# Shaping a minibinder around a helical glutamine

A glutamine on one of the target's helices sat between two helices of the starting binder, touched by both. The target was 2-polyprenyl-6-hydroxyphenyl methylase/3-demethylubiquinone-9 3-methyltransferase, possibly just one domain of it, and the binder was a 75-residue minibinder.

Target sequence: MISKNTICLWYDGTALDAATFYAQTFPDSDVGTVLRAPGDYPAGKQGDVLTVEFTVMGIPCLGLNGGSGVKHNEAFSFQVATDDQAETDRLWNAIVGNGGQENVCGWCKDKWGLSWQITPRVLTAAIANPDPAAAKRAFDAMMGMGKIDIAAIEAALKG

Starting binder: LKLRELNVSDEELANYLLYLVQKDLYGSGPKATTKSTELYTSPEGKAIKERVVELVKTSTGSDEELFEEAKRIVQ

The two are predicted to dock like this:
Amino acid sequence: MISKNTICLWYDGTALDAATFYAQTFPDSDVGTVLRAPGDYPAGKQGDVLTVEFTVMGIPCLGLNGGSGVKHNEAFSFQVATDDQAETDRLWNAIVGNGGQENVCGWCKDKWGLSWQITPRVLTAAIANPDPAAAKRAFDAMMGMGKIDIAAIEAALKG
Amino acid sequence: LKLRELNVSDEELANYLLYLVQKDLYGSGPKATTKSTELYTSPEGKAIKERVVELVKTSTGSDEELFEEAKRIVQ
């Protein structure tokens, strides 16, 4: 049964592969119902995988094999909190190392162009630091990073 | 269990099959996620993936036989 609110994500024939990757990479993530197209449509044929239900860390999603006419961009992203450098490295390296690409400030794109932010809780707290000078130092350090280096953020906080 | 009827590439089917096998063996918690991530990051995990891709390409058995064979490869 589909949730009352589901994030639908567009793919060019690769929805099952994408959903499988997310389920293998993120905790509390699963592949659900795979629906084959009941008839032909502009992006595919009867019998092709049309939609894949999945969850990403408990968030209900639907992968739609809608064709090549739509591309992901940075206007939408998942922000995933991490608790240490090992978790940060694992998630970042899994995304970038499976055909993805690095971006800045903890952002990266997966193989299918979807944007992810791998954001340690230390960084979120550092940017919100009540001391404006400390927050600025952490922010400026982040602006020089791709994958977030927690030790560097902590050092920046200290001055 | 629906595998061969999904009409996807051998590599996509192998990835999905590995997901099902690892979920069956290890569940969905953080330890299972660390293990699954090794398919993309370690030489050992990549070798297992290659063996499962070859299995998908060459096997003529049922979906259930394919799953059990993949499970043996993972173990």

All structures and binding outcomes here were computed, and none was tested by experiment. Each variant was made from, and compared with, the best design so far, called the parent sequence. Edits always refer to the binder.

## 1. E5R, N15Y and S36L

Binder loop residue E5 formed a salt bridge and a backbone hydrogen bond with target R36. N15, on helix 1, hydrogen-bonded to target D17, and S36, on helix 2, rested against that glutamine, target Q24. With these edits applied, predicted binding went down sharply.

No reliable pose emerged. Arginine might have repelled target R36, or the larger side chains might have crowded the interface, but their effects could not be separated.

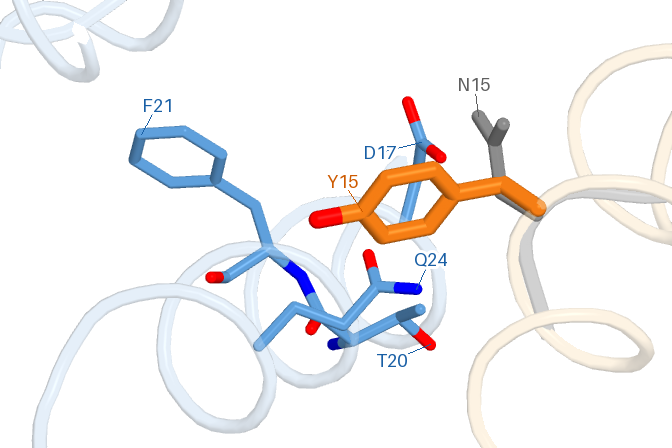
N15Y laid onto the parent's pose near target D17, T20, F21 and Q24, with the old side chain gray, the new one orange and target residues blue. Throughout, dashed lines are the polar contacts of just the one model drawn; the text goes by what most predictions agree on, which may be fewer bonds.

## 2. L39S

L39, on binder helix 2, only grazed target Q24. Judged against the parent sequence, L39S conferred diminished binding in the model.

Serine made no lasting target contact. Binder T33 lost its packing on target T25 and F26, although E5 gained packing on target R36. Leucine may have helped hold helix 2 in place.

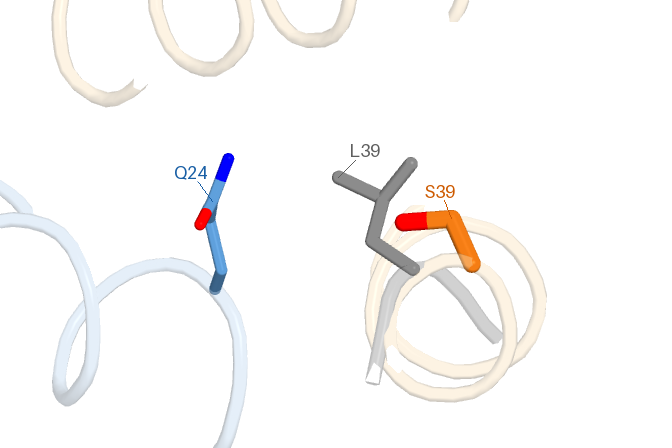
L39S beside target Q24.

## 3. E12K

E12, on binder helix 1, lay against target D17. The E12K variant's predicted binding was judged far worse.

The complex could not be modelled with confidence. Lysine beside an aspartate looks attractive on paper, so simple charge pairing did not explain this result.

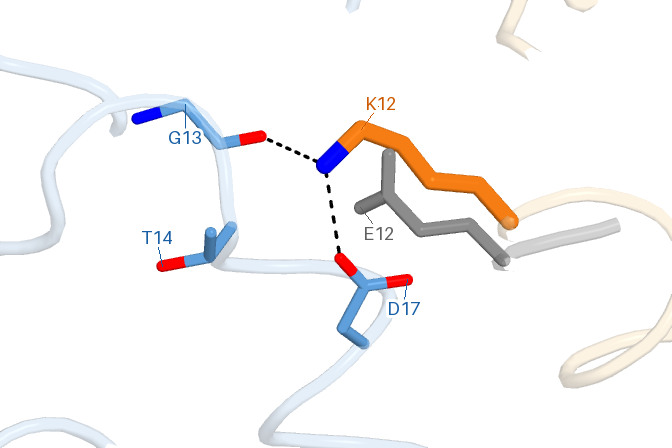
E12K near target G13, T14 and D17.

## 4. L18M

L18, on binder helix 1, made marginal contact with target Q24. L18M appeared to have no real effect on computed binding.

Methionine was equally peripheral, although binder Y19 lost its hydrogen bond to target D30. One hydrophobic side chain apparently stood in for another, but the edit was not kept.

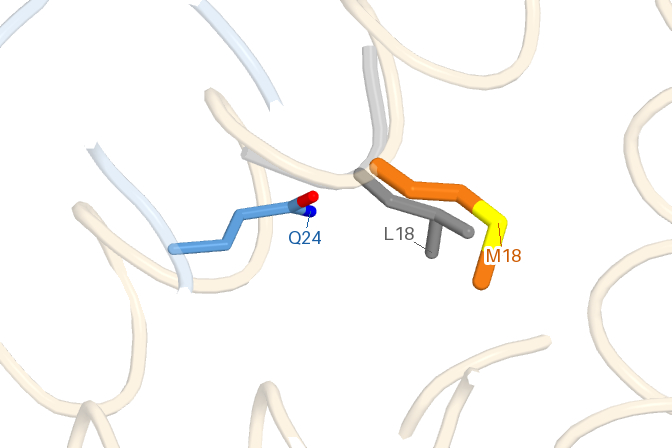
L18M beside target Q24.

## 5. L6M, E12D and L39W

Binder loop residue L6 packed on target V34, E12 on target D17, and L39 brushed target Q24. Carrying these edits, the design was predicted to be a weaker binder than the parent sequence.

M6 reached target L16 as well as V34, D12 sat close to the like-charged target D17, and W39 found no stable partner. Binder V8 gained target V49, but S36 lost target Q24 and Y40 lost target F21 and N98. A disturbed helix 2 may have outweighed the gains.

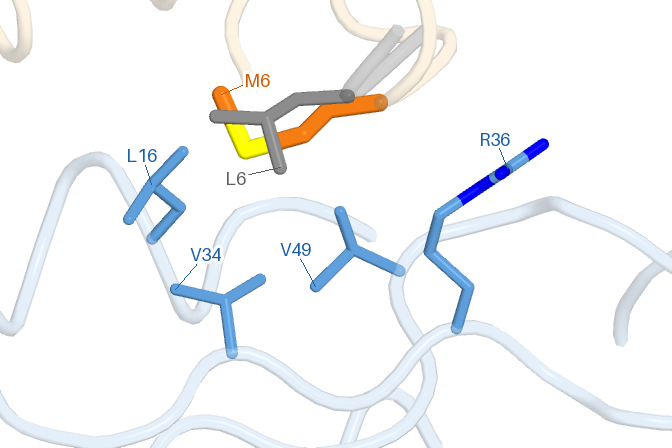
L6M among target L16, V34, R36 and V49.

## 6. E5D, N7R and K23E

Binder E5 paired with target R36, loop residue N7 hydrogen-bonded to target D48, and K23, on helix 1, formed a salt bridge with target D30. Once these edits were made, the binder was expected to grip far more loosely.

No trustworthy pose remained. K23E would have set an acid against target D30, and the shorter D5 might not have reached target R36, but neither explanation was tested alone.

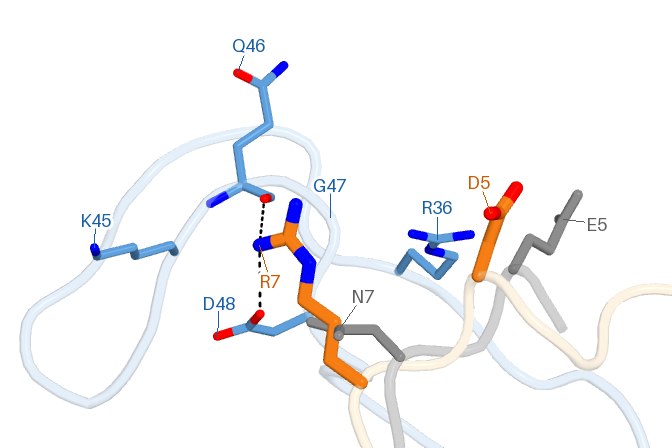
N7R and E5D near target R36, K45, Q46, G47 and D48.

## 7. E5K

Here the binder glutamate paired with target R36 was changed by itself. With E5K applied, predicted binding went down.

The model gave no dependable pose. Lysine would have turned an attraction into a repulsion, suggesting that the salt bridge helped anchor this loop.

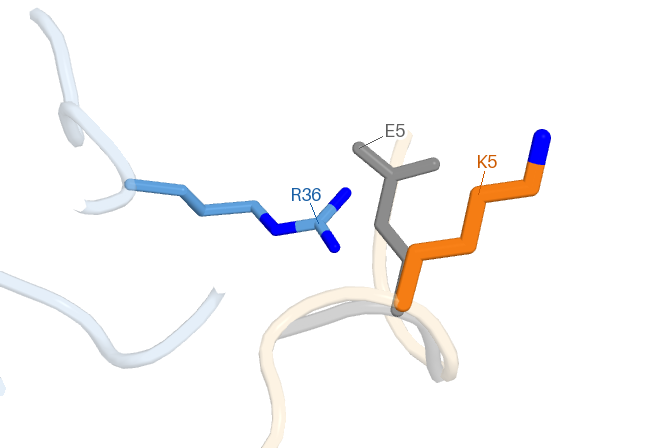
E5K beside target R36.

## 8. N15H, T33R and Y40R

Binder N15 hydrogen-bonded to target D17. On helix 2, T33 touched target T25 and F26, while Y40 packed on target F21, Q24 and N98 and hydrogen-bonded to Q24. Against the parent sequence, the three edits conferred improved predicted binding and were carried forward.

H15 hydrogen-bonded to target D17 and Q24 and packed on D17, T20 and F21. R33 lay on target P27, despite the like charge of nearby target R90, and R40 met target A94 and N98. Binder V8 also gained target V49, and E12 bonded to the backbone of target L16. Histidine's ring, offering both surface and polar atoms, plausibly helped, but the credit belonged to the set.

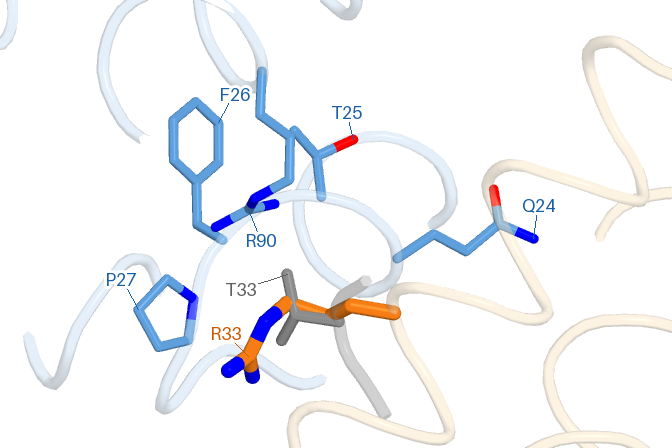
T33R among target Q24, T25, F26, P27 and R90.

## 9. V8K, R33K and R40H

Binder loop residue V8 touched target V49, R33 touched target P27, and R40 touched target A94 and N98. This variant's computed binding was judged much worse.

K8 formed a salt bridge with target D48, K33 hydrogen-bonded to the backbone of target A23, and H40 merely skimmed target Q24. Binder L6 gained packing, but E5, N7 and E12 each lost a hydrogen bond. The new polar contacts apparently could not repay a rearranged loop and the lost packing at position 40.

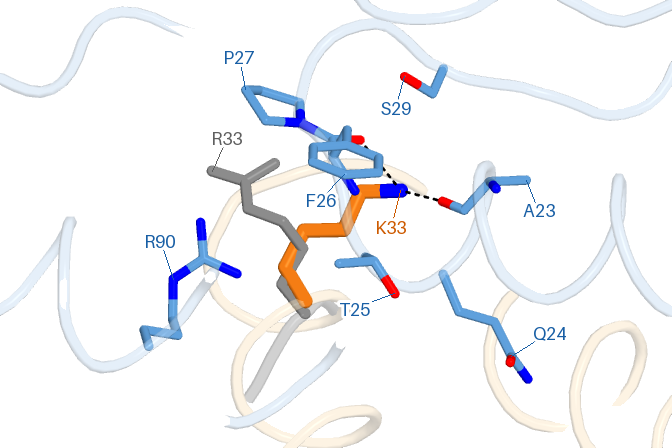
R33K with target A23, Q24, T25, P27 and R90.

## 10. E12A, K23H and S36N

Binder E12 packed on and hydrogen-bonded to target L16 and D17, K23 paired with target D30, and S36 touched target Q24. Together, the edits appeared to impair modelled binding severely.

No convincing pose was found. Alanine could not make side-chain hydrogen bonds, a mostly neutral histidine would weaken the salt bridge, and asparagine suits helices poorly. Any of these might have contributed.

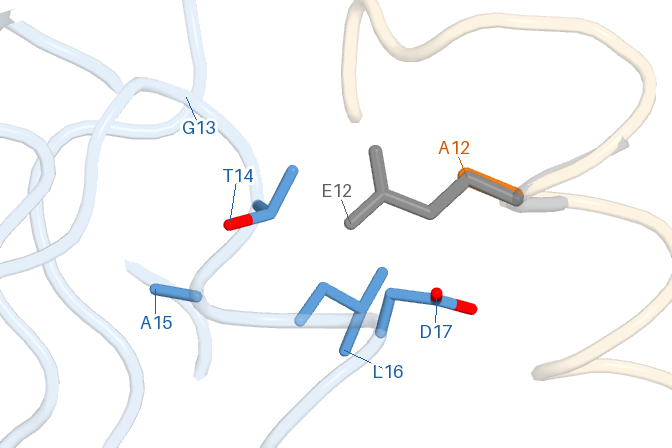
E12A laid onto the parent's pose near target G13, T14, A15, L16 and D17.

## 11. E5Q, E12N and R33K

In the parent sequence, E5 made a backbone hydrogen bond with target R36, E12 met target L16 and D17, and R33 lay on target P27. Carrying these edits, the binder was probably far weaker, according to the prediction.

Its placement was too uncertain to read contacts. The edits looked conservative but removed two negative charges, and every variant altering either glutamate had fared worse.

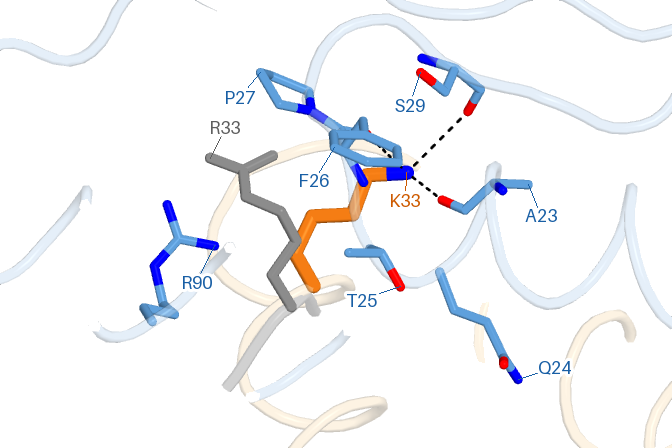
R33K near target A23, Q24, T25, P27 and R90.

## 12. S36A

S36, on binder helix 2, packed against target Q24. Once S36A was made, the binder was predicted to grip more tightly, and this became the parent sequence.

Alanine kept the same contact, so no new partner explained the gain. It favors helices more than serine does and probably steadied this one without adding bulk.

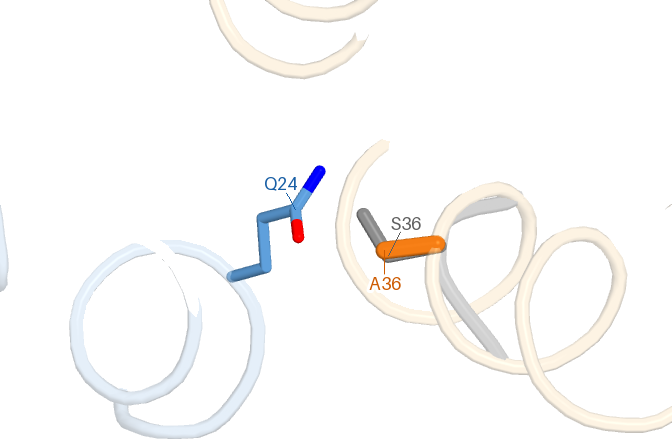
S36A against target Q24.

## 13. V56I

V56, on binder helix 3, had no persistent target contact. With V56I applied, computed binding went up, and the edit was kept.

Isoleucine also stayed clear of the target, and binder E12 lost its hydrogen bond to the backbone of target L16. The contacts did not explain the improvement; better packing within the binder was one possibility.

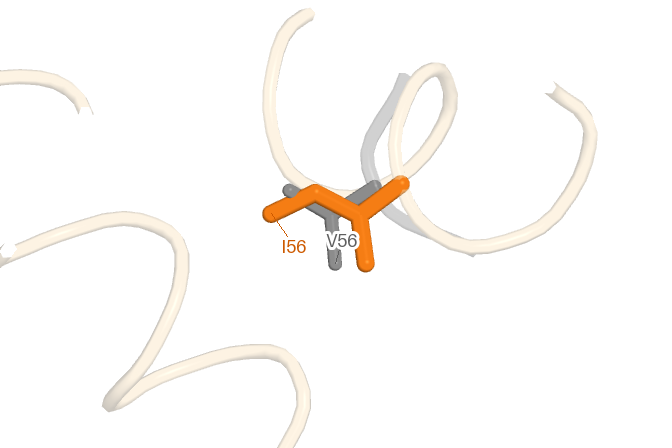
V56I, with no target residue close enough to draw.

## 14. A32S, S42T and E50A

Binder A32 on helix 2, S42 in a loop and E50 on helix 3 all lacked steady target contacts. Judged against the parent sequence, these edits conferred essentially no change in predicted binding and were set aside.

None of the new side chains engaged the target. Binder E12 regained its bond to target L16, and H15 packed on target D17 and T20, without evident benefit.

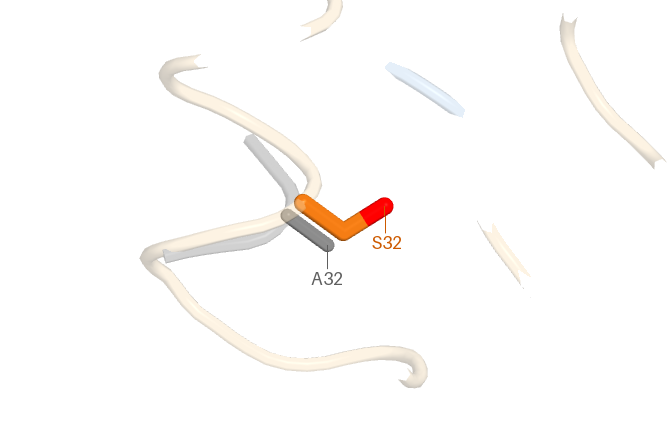
A32S, with no target residue within drawing range.

## 15. Q22L, A32S and S42T

Q22, on binder helix 1, lightly touched target Q24, while A32 and S42 held no target partner. This variant's modelled binding was judged better, and all three edits were carried forward.

L22 remained marginal, and S32 and T42 stayed unengaged. Binder R33 gained packing on target Q24 and T25, while V8 lost target V49. Leucine may have adjusted how the helices sat together, but Q22L was never tried alone.

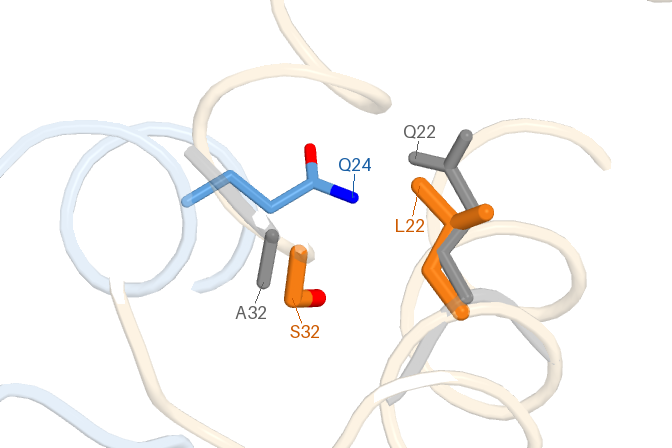
Q22L and A32S, with target Q24.

## 16. A36G

Binder A36 rested on target Q24. A36G appeared to impair predicted binding greatly.

Glycine scarcely reached target Q24, and contacts regained by binder V8 and E12 did not compensate. Losing the methyl group probably both removed packing and loosened helix 2.

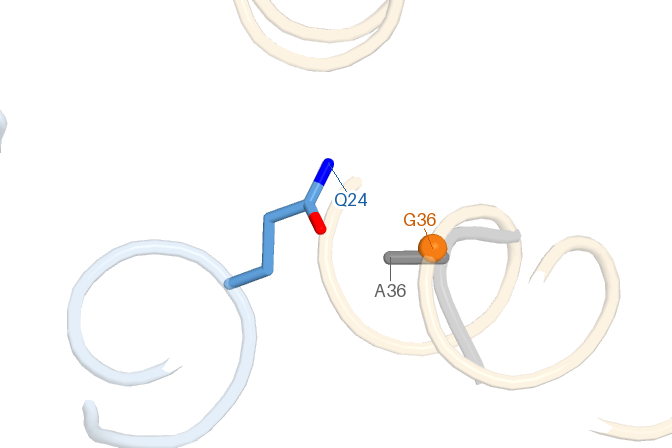
A36G beside target Q24.

## What this target wants

The best design was variant 15, which carried N15H, Q22L, A32S, T33R, S36A, Y40R, S42T and V56I. Its interface was confidently modelled, and its predicted binding was far better than the starting design's.

Final binder: LKLRELNVSDEELAHYLLYLVLKDLYGSGPKSRTKATELRTTPEGKAIKERVVELIKTSTGSDEELFEEAKRIVQ

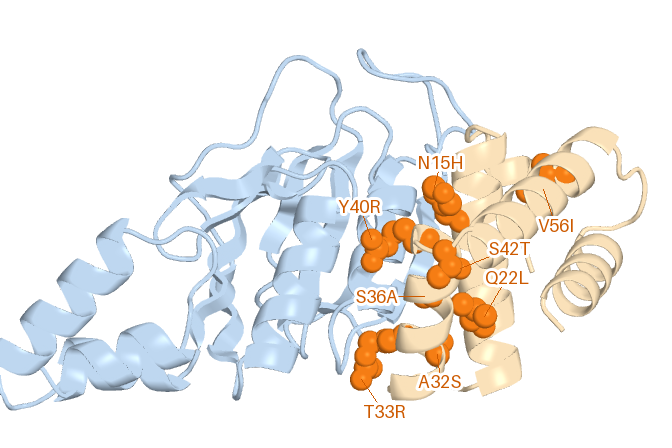
The final complex, with the target pale blue, the binder pale orange and the side chains that differ from the start as orange spheres.

The predictions favored a binder that surrounded target Q24 and paired charges on either side: glutamate at binder position 5 for target R36 and, less directly tested, lysine at 23 for target D30. They also favored glutamate at 12, despite its proximity to target D17.

On helix 1, H15 hydrogen-bonded to target D17 and Y16 packed on target L16. Y19 covered target T20, A23, Q24 and V31 while hydrogen-bonding to D30 and the V31 backbone, although neither tyrosine was varied. In the loop, hydrophobic L6 met target V34 and V49, and N7 bonded to the backbone of target G47.

On helix 2, the predictions favored small, helix-forming alanine at 36. Long arginines, introduced together with H15, served at 33 against target Q24, T25 and P27, and at 40 against target F21 and N98. Isoleucine at 56 was preferred even away from the interface. The predictions argued against lysine at 5 or 12, glycine at 36 and serine at 39.